The surface this binder covered on its target, a HIT domain-containing protein, was assembled from a short helix near the N-terminus, parts of a few strands and the loops around them. It offered a mixture of hydrophobic side chains, polar and charged groups, and exposed backbone.

The target sequence: MTATDCLFCKIAAGEIPATVVAQDDQFLAFRDINPQAPTHVLVIPREHVTSLNEAETADALGALLLFAKKIAGNEALAERGYRVVINTNADAGQTVFHLHAHILGGRVMRWPPG

The starting design, a helical minibinder of 66 residues: SEARLEREIDAFVARVRRELGPGAGQEQIAEIRSKFEELRTTPMSAAEKAELAEIIRALMQEFFIR

Backbone model:
Amino acid sequence: MTATDCLFCKIAAGEIPATVVAQDDQFLAFRDINPQAPTHVLVIPREHVTSLNEAETADALGALLLFAKKIAGNEALAERGYRVVINTNADAGQTVFHLHAHILGGRVMRWPPG
Amino acid sequence: SEARLEREIDAFVARVRRELGPGAGQEQIAEIRSKFEELRTTPMSAAEKAELAEIIRALMQEFFIR
């Protein structure tokens, strides 16, 4: 899938609507339309990176996780807790090949994770 | 074509009901069907129809983001 065919690139460009909860020059956070928890937010880099396997710098990944932390705080999850999930490729069930982190919270999260 | 997209929507609704139960996703399904009705009934160019079809397909894909 090229960047021009990527669902998340189109959402980041404003070509496909989404419920945006936060953004800056590097990242966009929007609500999952089929939430798996009371809070379910997706955080994406605006730049197309296919998956965690293609991520190249610690600075970019660190910034992604700090953005996710900020979102979780804004969702009042810092004390009660939340889970950040990055699925990579088929066994993890990745369905959109643009790097994204799920922020899940607002309930007790189960173990095992899948 | 519109017929192909309709079949895709029907398959999507069946999948939602099978995986999540018969009442699941009602708001999202209603939005998809409303956009499909707009595609069928509103005069628009082939390019505009293609764009709306893409949005409909994106909404179905968004429902199962993992």
């Amino acid at each position: 899938m090229t960047a021009t065919d990527c669902l998340f690139c189109k959402i980041a460009a404003g070509e496909i609507p989404a419920t945006v909860v936060a953004q800056d020059d590097q990242f966009l956070a929007f609500r999952d339309i089929n939430p798996q928890a009371p809070t379910h937010v997706l955080v994406i880099p605006r730049e197309h990176v296919t998956s965690l396997n293609e991520a190249e710098t610690a600075d970019a990944l660190g910034a992604l996780l700090l953005f996710a932390k900020k979102i979780a705080g804004n969702e009042a999850l810092a004390e009660r807790g939340y889970r950040v999930v990055i699925n990579t490729n088929a066994d993890a069930g990745q369905t959109v090949f643009h790097l994204h982190a799920h922020i899940l919270g607002g309930r007790v999260m189960r173990w095992p994770p899948g | 074509s519109e017929a192909r997209l309709e079949r895709e929507i029907d398959a999507f609704v069946a999948r939602v009901r099978r995986e999540l139960g018969p009442g699941a996703g009602q708001e999202q399904i209603a939005e998809i069907r409303s956009k499909f009705e707009e595609l069928r009934t509103t005069p628009m160019s082939a390019a505009e129809k293609a764009e709306l079809a893409e949005i409909i397909r994106a909404l179905m894909q968004e429902f199962f983001i993992r």

Each step made one substitution in the working design, meaning the best variant so far, and only an improvement was carried forward. However plausible they look, the structures and binding effects described here were all computed, not measured.

The first step, E62L, gave far better predicted binding than the starting design. With glutamate at this position in its third helix, the binder could not be placed reliably on the target. With leucine it could, and the new side chain nestled against target residues L7, I11 and I33. Burying a carboxylate among such oily groups is costly, whereas leucine shields them from water, which probably explained the gain. E62L became the working design.

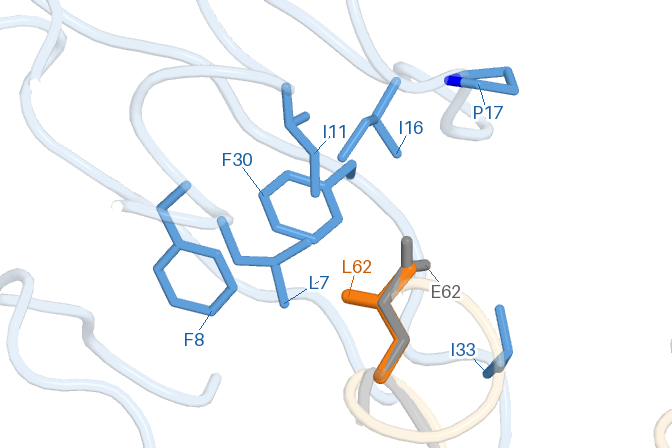
E62L among target residues including L7, I11 and I33, with the old side chain in gray, the new one in orange and the target's residues in blue. In every panel, a dashed line is a polar contact in that particular model; the description keeps to bonds found in a majority of the models.

Relative to the working design, F64D greatly weakened the predicted association. In both versions, this third-helix residue used its backbone to hydrogen-bond with target T95, and the variant even added a contact between binder I65 and target H100. The contacts therefore did not explain the loss. Aspartate may have unsettled the end of the helix, and F64 stayed.

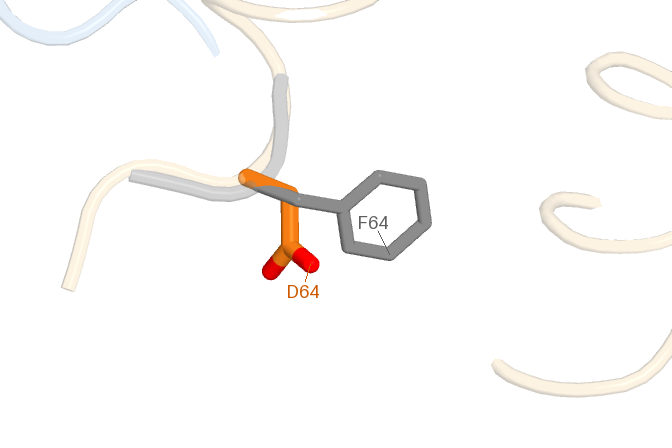
F64D on the binder, with no target residue near enough to be drawn.

The computed ranking placed Q61F below the working design. Glutamine, also in the third helix, had rested against target L7, and phenylalanine reached target V96 as well. Elsewhere, binder L62 picked up target F8, but both it and binder Q28 lost their packing against target I33. The ring seemed to have gained a local contact at the expense of the wider fit.

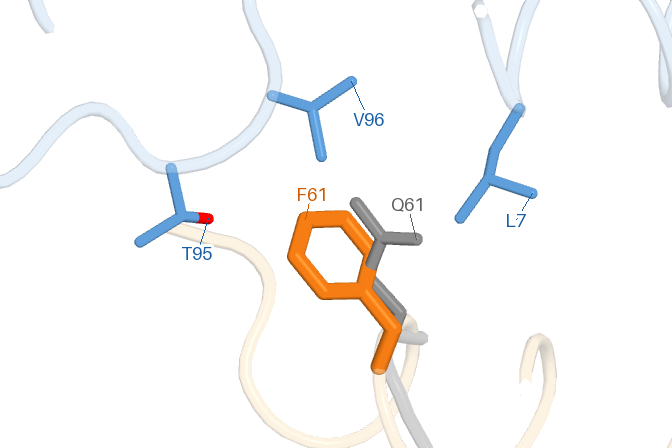
Q61F beside target residues L7, T95 and V96.

The R66K variant was expected to bind about as well as the working design. At the binder's C-terminus, arginine and lysine both lay against target T95 and made hydrogen bonds from their backbone to target T95 and H100. Lysine also showed a backbone-to-backbone bond with that threonine, without apparent benefit, so arginine was retained.

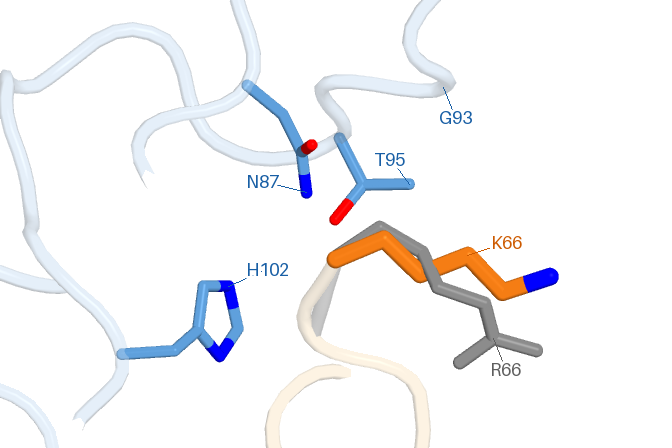
R66K with target residues N87, G93, T95 and H102.

The modeled complex suggested that E51K tightened binding. Glutamate, early in the third helix, had made no lasting contact with the target, while lysine donated a hydrogen bond to the backbone of target E15. Reversing the charge near that acidic residue may also have helped. Although binder Q28 lost its packing against target I33, E51K joined E62L in the working design.

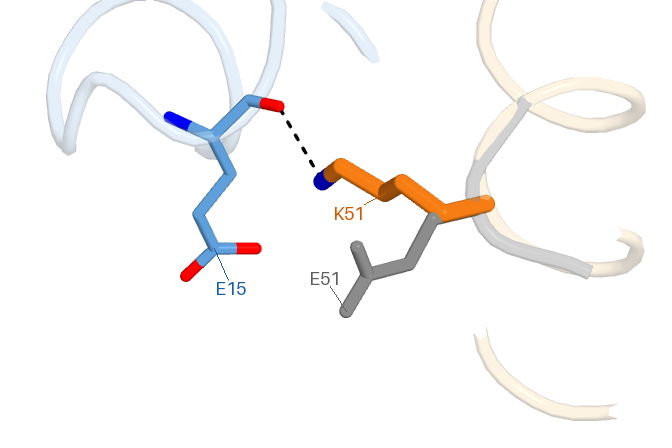
E51K next to target residue E15.

I65Q came out worse than the working design in predicted binding. Isoleucine, in the binder's terminal loop, had fitted against target F8, L42 and V96. Glutamine gave up L42 while forming hydrogen bonds to target D32 and H100, and target T95 lost both its bond from binder F64 and its packing with binder R66. The new polar bonds apparently could not repay those losses in a largely hydrophobic pocket.

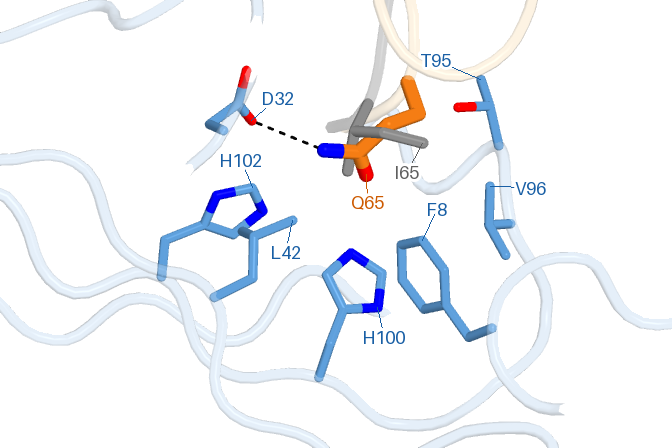
I65Q among target residues including F8, D32, L42, V96 and H100.

Compared with the working design, E54W sharply weakened the computed association. Glutamate in the third helix had formed a salt bridge with target K10 and leaned on target I16. Tryptophan touched both but could not pair charges. Binder Q28 traded its hydrogen bond to target I33 for packing, binder K51 lost target E15, and binder I55 lost target P17. Both the missing charge and the added bulk probably mattered.

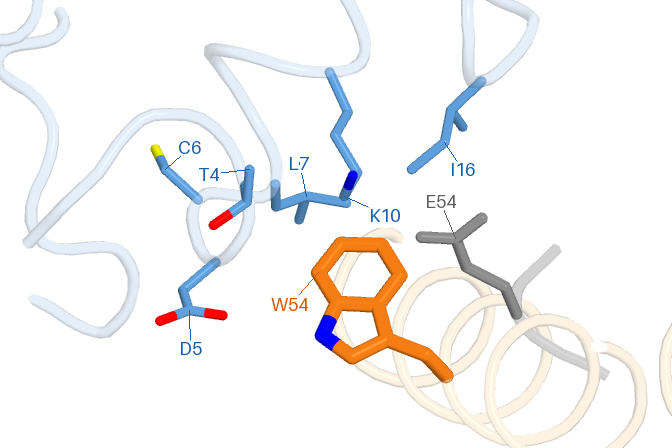
E54W near target residues including L7, K10 and I16.

Prediction put A58K far below the working design. The small alanine, midway along the third helix, had sat directly against target I16. With lysine there, the model no longer settled on a trustworthy arrangement of the two proteins. Most likely the helix lay too close to the target to leave room for a long, charged side chain.

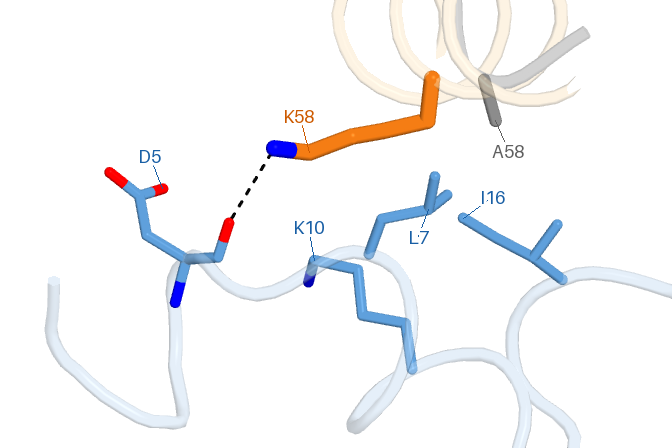
A58K with target residues D5, L7, K10 and I16.

The K51V variant was expected to bind less tightly than the working design. Lysine's hydrogen bond to the backbone of target E15 disappeared, and valine, like the original glutamate, found no stable partner. This suggested that lysine contributed through its own reach and positive charge, beyond simply removing an acid. It kept its place.

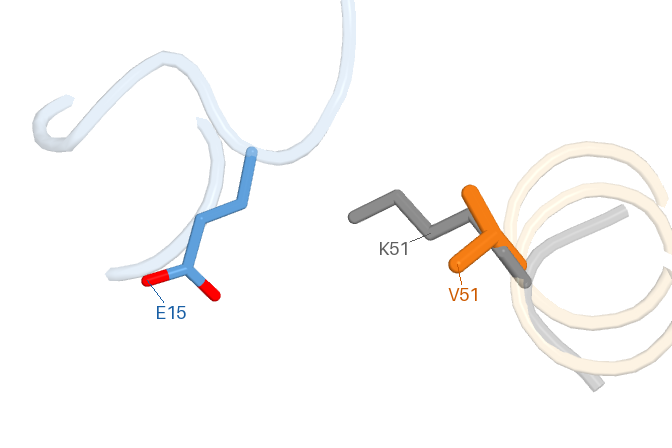
K51V alongside target residue E15.

In the modeled complex, L62I loosened binding considerably. Leucine had touched target L7, I11 and I33, whereas isoleucine missed I11, and renewed packing between binder Q28 and target I33 did not compensate. The two side chains are isomers, but isoleucine branches closer to the backbone. Shape therefore appeared to matter here as well as hydrophobicity, and leucine stayed.

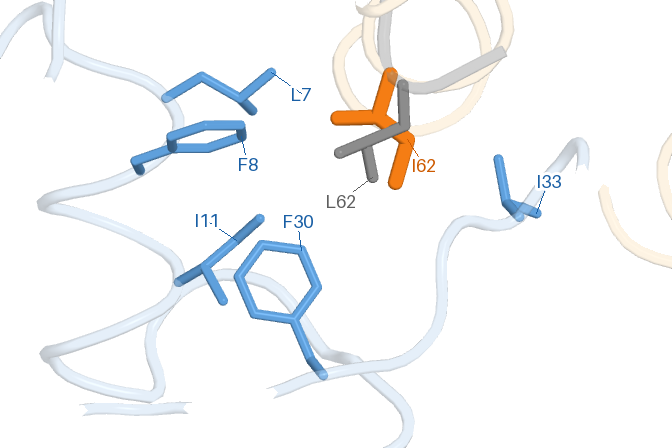
L62I among target residues L7, F8, I11, F30 and I33.

R66Q was roughly equivalent to the working design in predicted binding. Glutamine preserved the backbone hydrogen bonds to target T95 and H100, along with the packing against T95. Since removing the positive charge made little difference, this terminal residue seemed to work mainly through its backbone. The substitution was not carried forward.

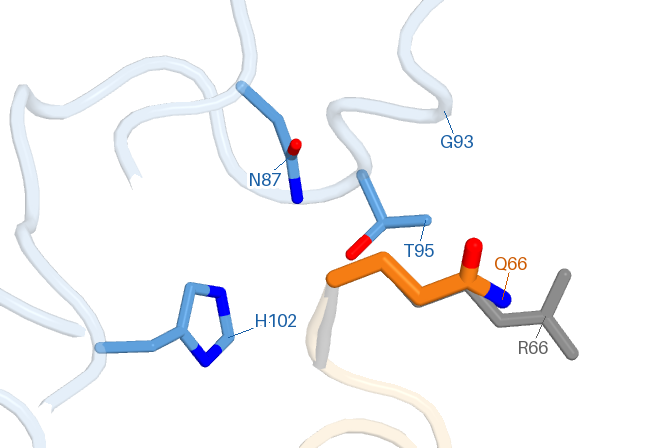
R66Q beside target residues N87, G93, T95 and H102.

Relative to the working design, Q61D weakened the predicted association. Glutamine now lay against both target L7 and V96, while the shorter aspartate only grazed L7. Lost reach and a charge beside hydrophobic groups were likely causes. With phenylalanine also having fallen short, glutamine looked like a useful compromise in size.

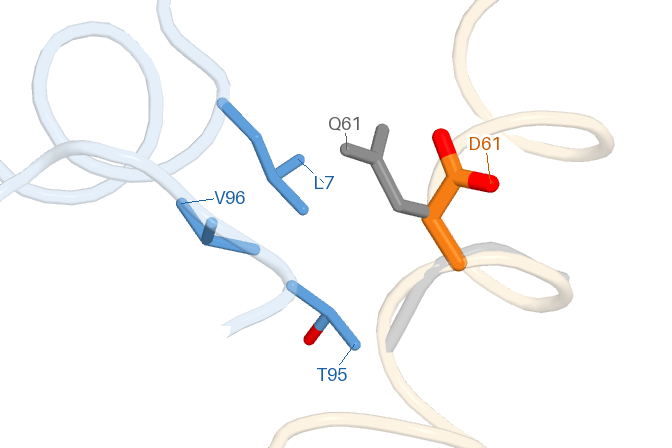
Q61D with target residues L7, T95 and V96.

The computed ranking placed Q28T above the working design. Glutamine, in the binder's second helix, had hydrogen-bonded to the backbone of target I33, whereas threonine merely brushed that residue. The contacts did not account for the improvement, though a shorter side chain may have let the rest of the interface settle more comfortably. Q28T was added to the working design.

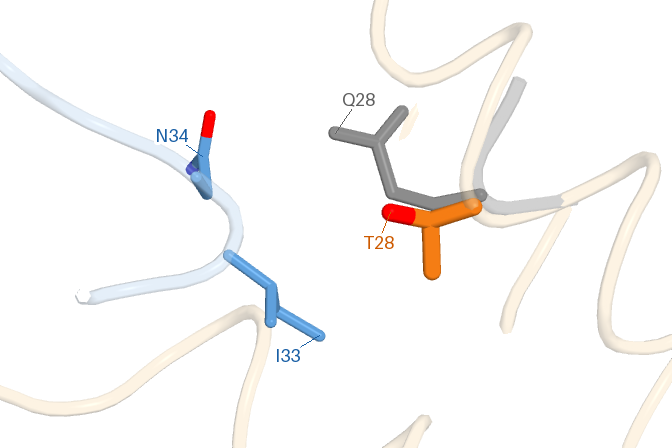
Q28T near target residues I33 and N34.

Tried again with T28 in place, R66Q was expected to bind about as well as the new working design. Both residues lay against target T95 and bonded through their backbone to target T95 and H100, with glutamine also showing a main-chain pairing with T95. The position again seemed tolerant, and arginine remained.

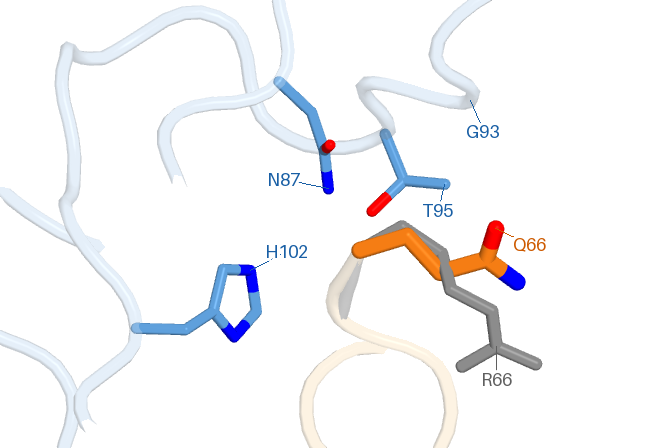
R66Q in the T28 background, with target residues N87, G93, T95 and H102.

The modeled complex suggested that F63Y left binding essentially unchanged. Either ring, late in the third helix, rested on target I33 and N34 while the backbone bonded to N34. Tyrosine added another hydrogen bond to that asparagine, but such a bond may do little more than replace one with water. Phenylalanine was kept.

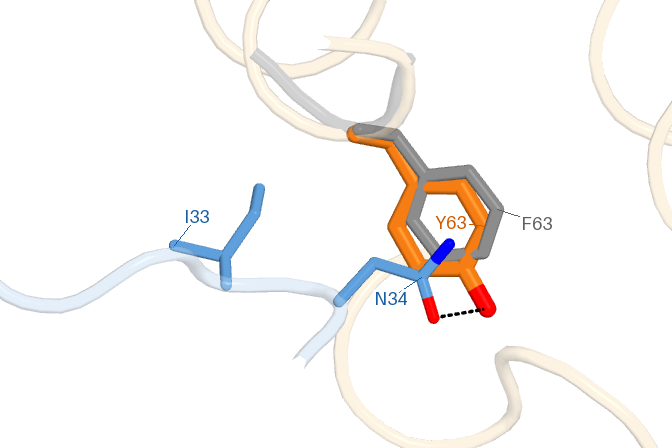
F63Y against target residues I33 and N34.

I65Y fared far worse than the working design in predicted binding. Tyrosine kept target V96 but exchanged target F8 and L42 for L7. As with glutamine here, target T95 lost its bond from binder F64 and its packing with binder R66. New contacts did not rescue it: binder L62 reached target F8, and binder R66 gained a salt bridge to target D32 and a hydrogen bond to the backbone of target N34. The large ring probably fitted the pocket poorly and displaced the tail.

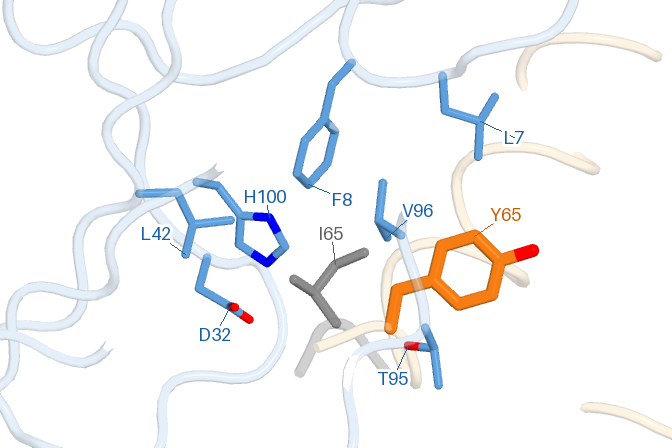
I65Y among target residues including L7, F8, L42 and V96.

The best design overall was Q28T/E51K/E62L, which had a confidently modeled interface and far better predicted binding than the start.

Its sequence: SEARLEREIDAFVARVRRELGPGAGQETIAEIRSKFEELRTTPMSAAEKAKLAEIIRALMQLFFIR

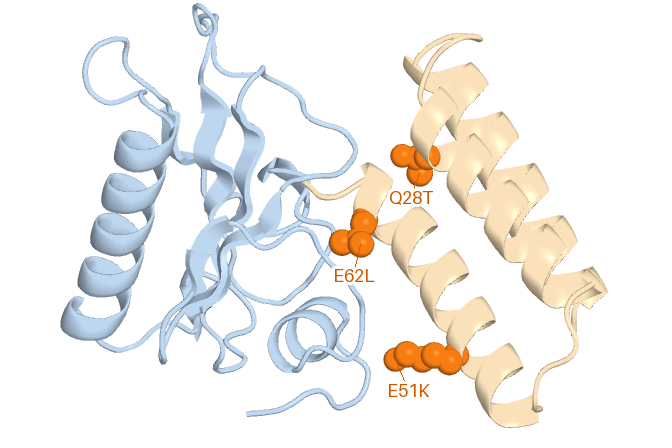
The whole final complex, with the target in pale blue, the binder in pale orange and the side chains of Q28T/E51K/E62L as orange spheres.

For this target, the predictions favored a closely fitted hydrophobic core presented by the binder's third helix and tail. That meant leucine at position 62 against target L7, I11 and I33, isoleucine at 65 against target F8, L42 and V96, and a small alanine at 58 over target I16. Glutamine suited position 61, and either phenylalanine or tyrosine served at 63. Binder I55 covered target P17 but was never varied.

Around that core, they favored glutamate at 54 to pair with target K10, lysine at 51 to reach the backbone of target E15, and a terminal backbone able to bond with target T95 and H100, whether position 66 held arginine, lysine or glutamine. Threonine at 28 and phenylalanine at 64 were preferred for reasons the contacts left unclear. The substitutions to avoid, by these predictions, were acids at 61, 62 or 64, lysine at 58, large rings at 54, 61 or 65, a polar amide at 65, and even the small shift in branching from leucine to isoleucine at 62.